The surface this nanobody covers is a small patch of strands on a FeoA-like domain-containing protein from Eubacteriales, annotated as a ferrous iron transporter component. It includes exposed hydrophobic side chains, an arginine and an acidic C-terminal tail. All structures and binding outcomes here come from computation, not from measurement.

Target: MNLLNGVIGNEYIVLNINVDENIGRRLQALGLTNGTRVKILNNKKSGSIIFKVRGTRLAIGKKIAEGILVSEEE

Starting nanobody: EVQLVESGGGLVQAGGSLGLSCSASGLVSTIRIMGWYRQAPGKQREFVARIVMNGDIKYADTVKGRFTISRDNAKNTVYLQMNSLKPEDTAVYYCSSIDMYGPRYWGQGTLVTVSS

A model of the two together, with the target as the first chain:
Amino acid sequence: MNLLNGVIGNEYIVLNINVDENIGRRLQALGLTNGTRVKILNNKKSGSIIFKVRGTRLAIGKKIAEGILVSEEE
Amino acid sequence: EVQLVESGGGLVQAGGSLGLSCSASGLVSTIRIMGWYRQAPGKQREFVARIVMNGDIKYADTVKGRFTISRDNAKNTVYLQMNSLKPEDTAVYYCSSIDMYGPRYWGQGTLVTVSS
Repeated sequence: MNLLNGVIGNEYIVLNINVDENIGRRLQALGLTNGTRVKILNNKKSGSIIFKVRGTRLAIGKKIAEGILVSEEE
Repeated sequence: EVQLVESGGGLVQAGGSLGLSCSASGLVSTIRIMGWYRQAPGKQREFVARIVMNGDIKYADTVKGRFTISRDNAKNTVYLQMNSLKPEDTAVYYCSSIDMYGPRYWGQGTLVTVSS
């Protein structure tokens, strides 16, 4: 599954980040890397996907979220 | 494609210890998560432990403090050390992996029987 389909309150493990190179470097600098645990804070139909990584809140657009492949915890 | 082979299952008395291993082969460079699940007769398969390629570990509450998961990166092998075993731990133990593309792979399972 990808981050766009993440459920509010659930945690996920990042499997792969397949986004534009410049965006990927920015996400990595903010702590979003393969194996990172993320928690979905907001994922409404319109607007950004908001999630927590390493204690930091990040907001990304839907197109970027589609490029972030994740695994459910359990 | 990834293939998983478990070993180390057997019969052990309650209070005893047993070590399981799982060797991965095939496209092992794509593996992101490895772990253990178990299924007792008549029950659903349940999570036991997993280890992420970055070293992050998670245990089910029912096994915390008794079981230890570890990994040998050079051998693409994951281990489950089971201590203080109880009859309730009797199950078929399955190795599992998740790769970078999302597919989950399963081993054939190894039977662990804990006698009272």

Numbering runs sequentially along each chain, without an antibody scheme. Each trial mutates the nanobody's best design so far, the incumbent, and is compared with it.

## Trial 1: Tyr101

Q: Would Y101F be a step backward for this binder?

A: Yes, predicted binding worsens sharply. Tyr101 in CDR3 only grazes the target's Leu69, yet without its hydroxyl the binder cannot be placed reliably. So light a contact does not explain the loss. The starting design stays.

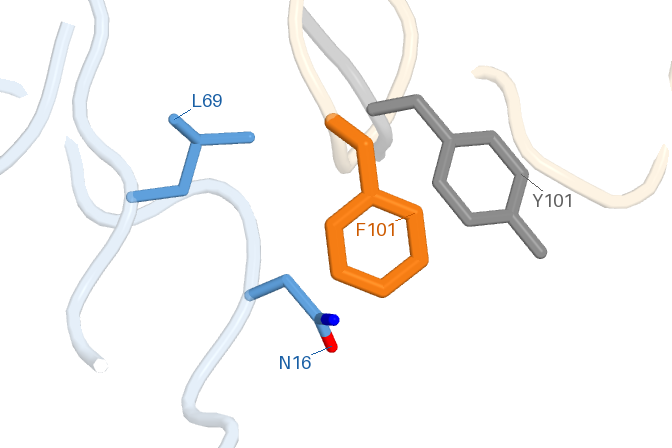
Y101F laid onto the earlier pose, with the old side chain gray, the new one orange and target residues Asn16 and Leu69 blue. Only one of the repeated predictions is pictured each time, with dashes for its possible hydrogen bonds; a bond that most other predictions lack is treated as absent in the text.

## Trial 2: Ile33, Arg50 and Asp99

Q: Does I33A + R50Y + D99F help or hurt?

A: It hurts predicted binding badly and is dropped. In the incumbent, Ile33 in CDR1 rests against target Ile13 and Leu15, Arg50 in CDR2 forms a salt bridge with target Glu73, and Asp99 in CDR3 brushes target Leu15. The variant has no dependable pose, and the blame cannot be divided.

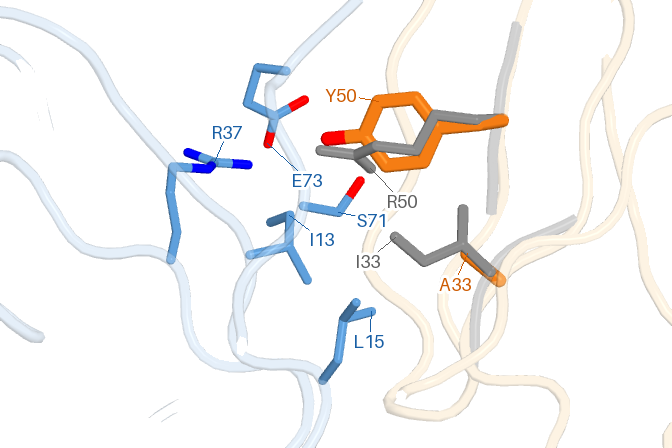
R50Y and I33A laid onto the earlier pose, with target Ile13, Leu15, Arg37 and Glu73.

## Trial 3: Met100

Q: Does M100Q favour or disfavour binding?

A: It favours binding in the prediction and becomes the incumbent. Met100 in CDR3 leans on target Asn16, whereas glutamine only skims Leu15, Asn16 and Leu69. Elsewhere, binder Arg104 gains a hydrogen bond to the backbone of target Glu74. A polar side chain may suit this lightly contacting position better.

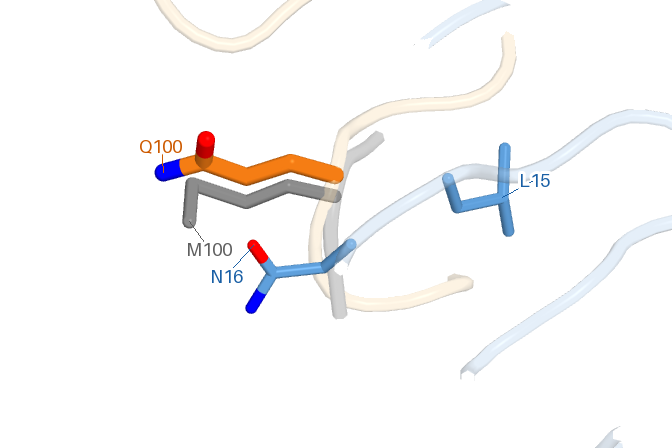
M100Q beside target Leu15 and Asn16.

## Trial 4: Lys58, Tyr101 and Gly102

Q: Would K58H + Y101E + G102S set the binder back?

A: Yes, predicted binding is far worse, so the incumbent stands. Lys58 in CDR2 makes a salt bridge with target Glu74, while CDR3's Tyr101 and Gly102 lightly touch target Leu69. The variant's placement is too uncertain to read contacts from, and no single mutation can be faulted.

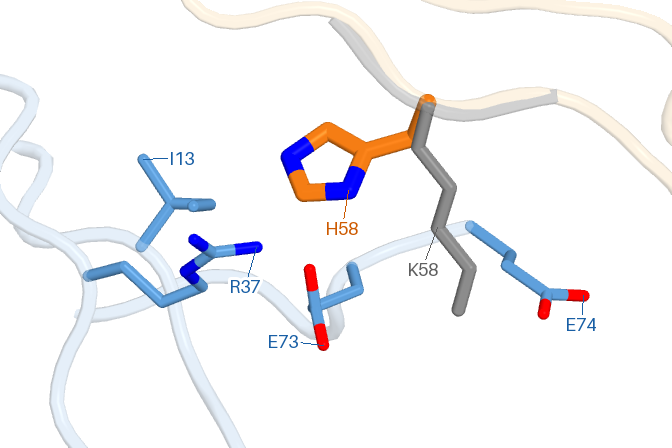
K58H laid onto the earlier pose, with target Arg37, Glu73 and Glu74.

## Trial 5: Ile33

Q: Does I33K help or hurt?

A: It hurts predicted binding severely and is not kept. Ile33 covers target Ile13 and Leu15, and with lysine no convincing pose emerges. In this version of the binder, a charged side chain apparently cannot replace that hydrophobic contact.

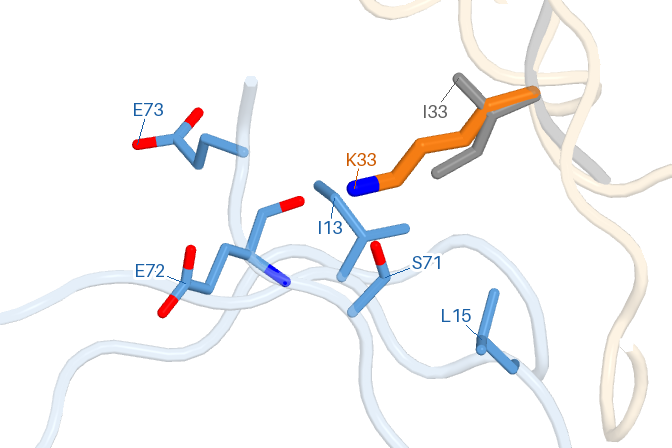
I33K laid onto the earlier pose, with target Ile13, Leu15, Ser71, Glu72 and Glu73.

## Trial 6: Arg32, Asp56 and Tyr101

Q: Is R32W + D56E + Y101K favourable or unfavourable for binding?

A: It is predicted to be strongly unfavourable and is discarded. Arg32 in CDR1 lies against target Leu15 and hydrogen-bonds to its backbone, and Asp56 in CDR2 pairs with target Arg37. The variant's pose is unreliable. The cause is not isolated, though every variant that replaces binder Tyr101 has fared badly.

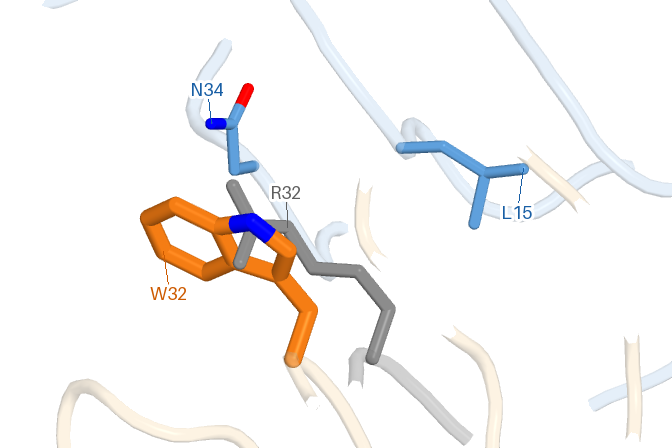
R32W with target Leu15 and Asn34.

## Trial 7: Gln100

Q: Would Q100L be a step backward?

A: Yes, predicted binding worsens, and Gln100 stays. Leucine trades glutamine's glancing contacts for firmer packing against target Asn16, much like the original methionine. Both nonpolar residues trail glutamine, suggesting that a greasy contact with this polar neighbour earns little.

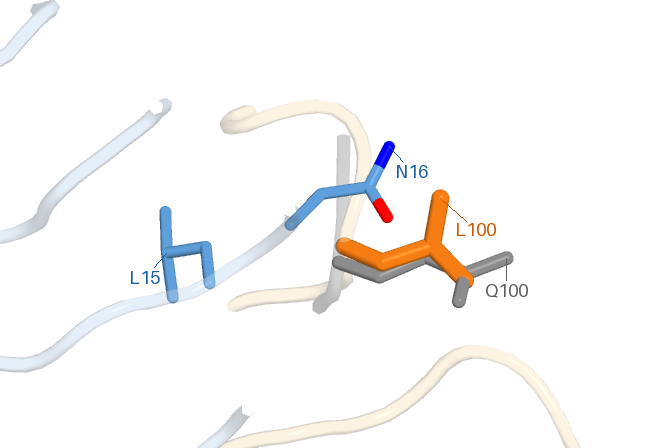
Q100L beside target Leu15 and Asn16.

## Trial 8: Pro103

Q: Does P103N help or hurt?

A: It helps predicted binding and is carried forward. Neither residue at this CDR3 position makes lasting contact with the target, so contacts offer no explanation. Removing proline's backbone constraint might let the loop settle differently.

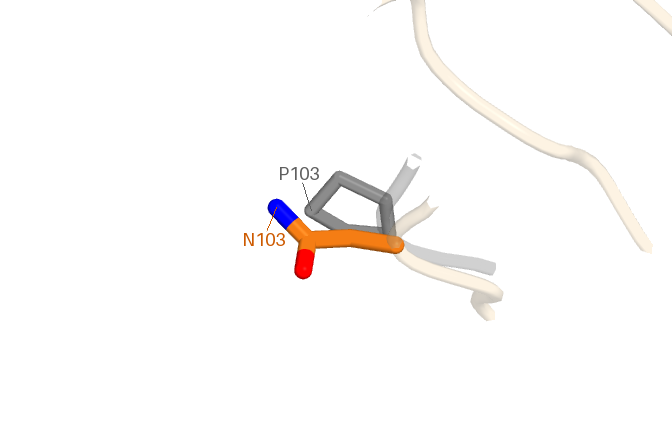
P103N, with no target residue close enough to draw.

## Trial 9: Arg32, Ile33 and Ile98

Q: Does R32V + I33K + I98V favour or disfavour binding?

A: It favours predicted binding and gives a new incumbent. Val32 loses arginine's backbone hydrogen bond but stays against target Leu15, as does Val98 in CDR3. Lys33 gives up isoleucine's hydrophobic contacts and hydrogen-bonds to target Ser71 and the backbones of Glu72 and Glu74.

The binder's framework Tyr37 also gains a hydrogen bond to the Glu74 backbone, and its Lys58 adds a salt bridge to Glu73. Binder Asn54 loses its packing against target Gly35.

I33K alone did badly in trial 5, so its effect seems to depend on context. The smaller valines, or the earlier P103N, may let lysine reach the tail. The credit belongs to the combination.

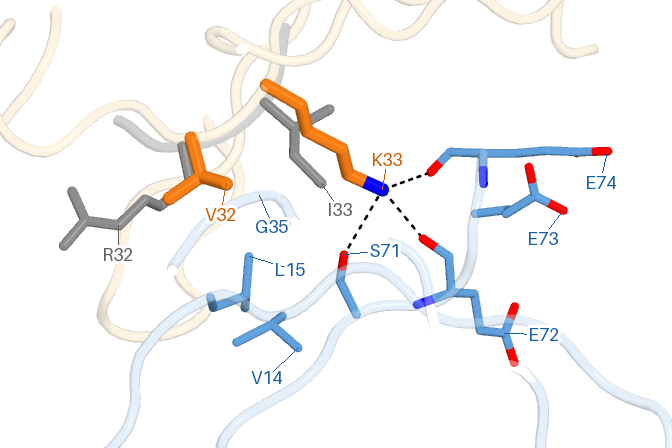
I33K and R32V with target Leu15, Ser71, Glu72, Glu73 and Glu74.

## Trial 10: Arg50

Q: Would R50G cost this binder ground?

A: Yes, a great deal in the prediction, so Arg50 stays. It holds target Glu73 through both a salt bridge and a backbone hydrogen bond, while glycine makes no sustained contact. A long, positive side chain appears important for anchoring the acidic tail.

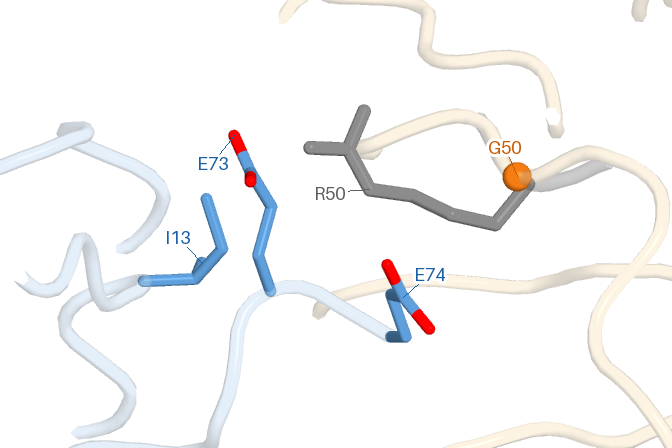
R50G with target Ile13, Glu73 and Glu74.

## Trial 11: Lys33

Q: Does K33L help or hurt?

A: It hurts predicted binding, and lysine is retained. Leucine sits against target Ile13 but cannot supply the hydrogen bonds to Ser71, Glu72 and Glu74. Binder Lys58 also loses its bridge to Glu73. In this background, holding the tail appears worth more than hydrophobic contact.

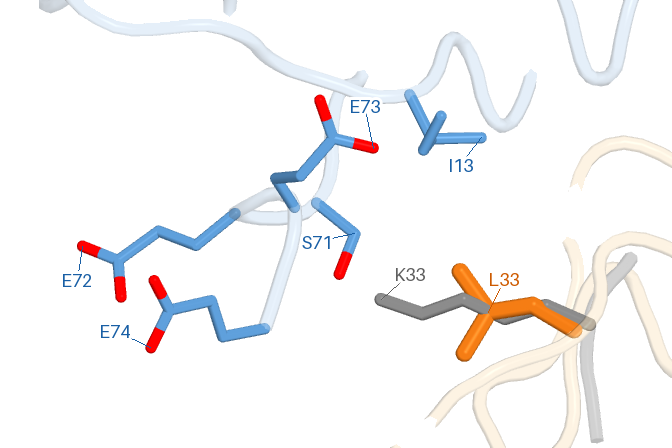
K33L with target Ile13, Ser71, Glu72, Glu73 and Glu74.

## Trial 12: Lys58

Q: Does K58F favour or disfavour binding?

A: It does neither in the prediction, so the incumbent remains. Phenylalanine keeps contact with target Glu73 but forfeits the salt bridges to Glu73 and Glu74. Binder Tyr37 loses its hydrogen bond, while binder Arg50 gains packing against Glu74. Either the packing compensates or those bridges contribute little.

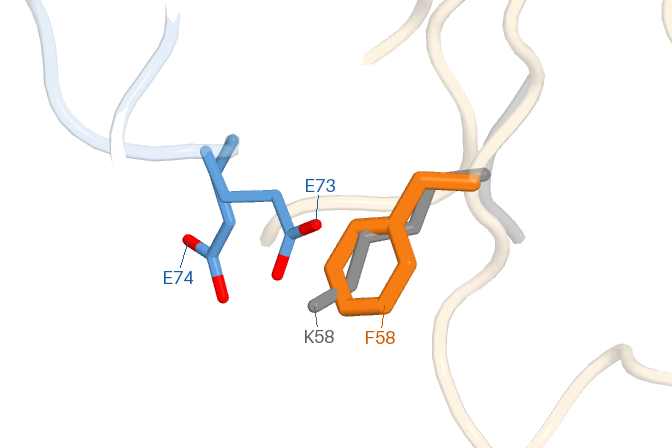
K58F beside target Glu73 and Glu74.

## Trial 13: Met53

Q: Would M53I be a step backward?

A: No, predicted binding stands about still, and Met53 stays. This CDR2 methionine has no persistent target contact, whereas isoleucine reaches target Asn34. Nonpolar contact with a polar loop residue seems to add little.

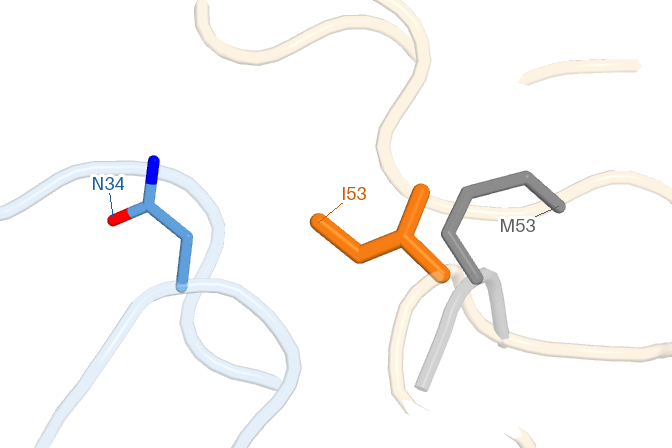
M53I beside target Asn34.

## Trial 14: Asp99

Q: Does D99N help or hurt?

A: Neither, by prediction, and it is not adopted. Both side chains merely brush target Leu15, so the charge here seems dispensable. Binder Lys58 loses its bridge to target Glu74, again with little apparent cost.

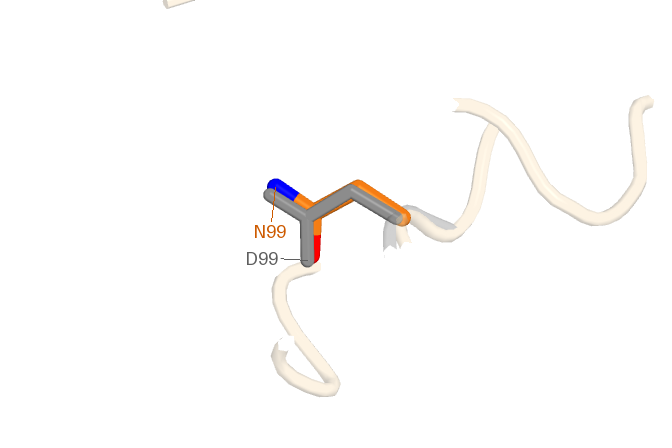
D99N, with no target residue near enough to show.

## Trial 15: Thr30

Q: Is T30S favourable or unfavourable for binding?

A: Predicted binding is about the same, and Thr30 stays. Neither side chain at this CDR1 position engages the target consistently, which fits the lack of effect from removing a methyl group.

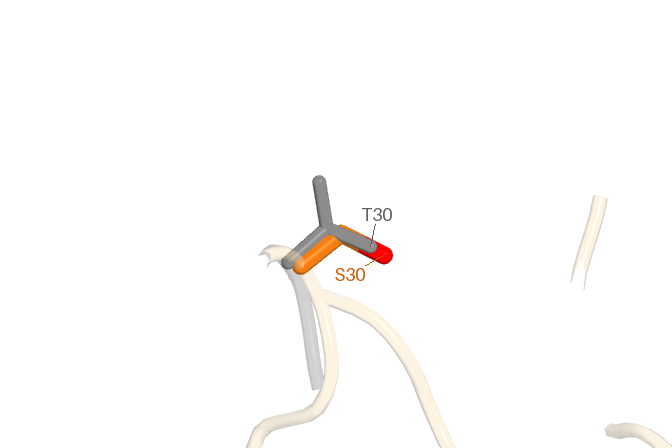
T30S, with no target residue in drawing range.

## Trial 16: Asn54

Q: Would N54D set the binder back?

A: Yes, predicted binding worsens greatly, and the mutation is dropped. Binder Asn54 in CDR2 hydrogen-bonds to the backbone of target Gly35. Aspartate instead forms a salt bridge with the target's own Arg54. Asparagine's amide can donate a hydrogen bond and a carboxylate cannot, which may be why the new charge pair is a poor trade.

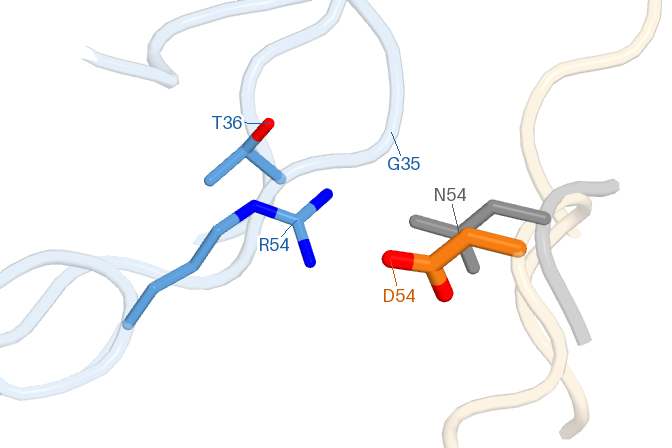
N54D with target Gly35, Thr36 and Arg54.

## What this target wants

The best design comes from trial 9 and carries R32V + I33K + I98V + M100Q + P103N. It is predicted to bind far better than the start, with a confidently modelled interface.

Final nanobody: EVQLVESGGGLVQAGGSLGLSCSASGLVSTIVKMGWYRQAPGKQREFVARIVMNGDIKYADTVKGRFTISRDNAKNTVYLQMNSLKPEDTAVYYCSSVDQYGNRYWGQGTLVTVSS

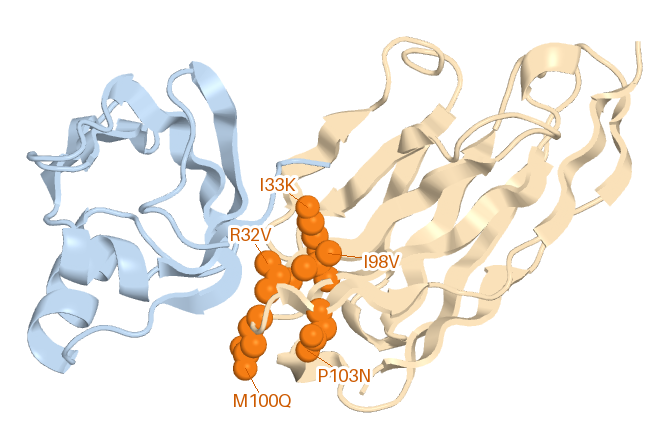
The final complex, with the target pale blue, the binder pale orange and side chains that differ from the start as orange spheres.

The predictions favour a polar grip on the target's tail, from Ser71 to Glu74. Binder Arg50 and Lys33 have the clearest support, although lysine succeeds only alongside Val32, Val98 and Asn103. Binder Tyr37 and Arg104 add hydrogen bonds to the tail's backbone, and Phe47 lies against Glu74. Position 58 accepts lysine or phenylalanine.

On the strands, the favoured design sets Val32 and Val98 against target Leu15, and Val52 against Ile13 and Gly35. Binder Asp56 pairs with target Arg37, though it is never tested alone. The predictions also prefer a neutral amide at binder position 54 for the Gly35 backbone, along with Gln100 and Asn103 in CDR3.

They argue against stripping Arg50, making position 54 acidic, putting a nonpolar residue at 100 or replacing Tyr101. An extra contact or salt bridge does not by itself improve predicted binding, especially when it displaces a backbone hydrogen bond.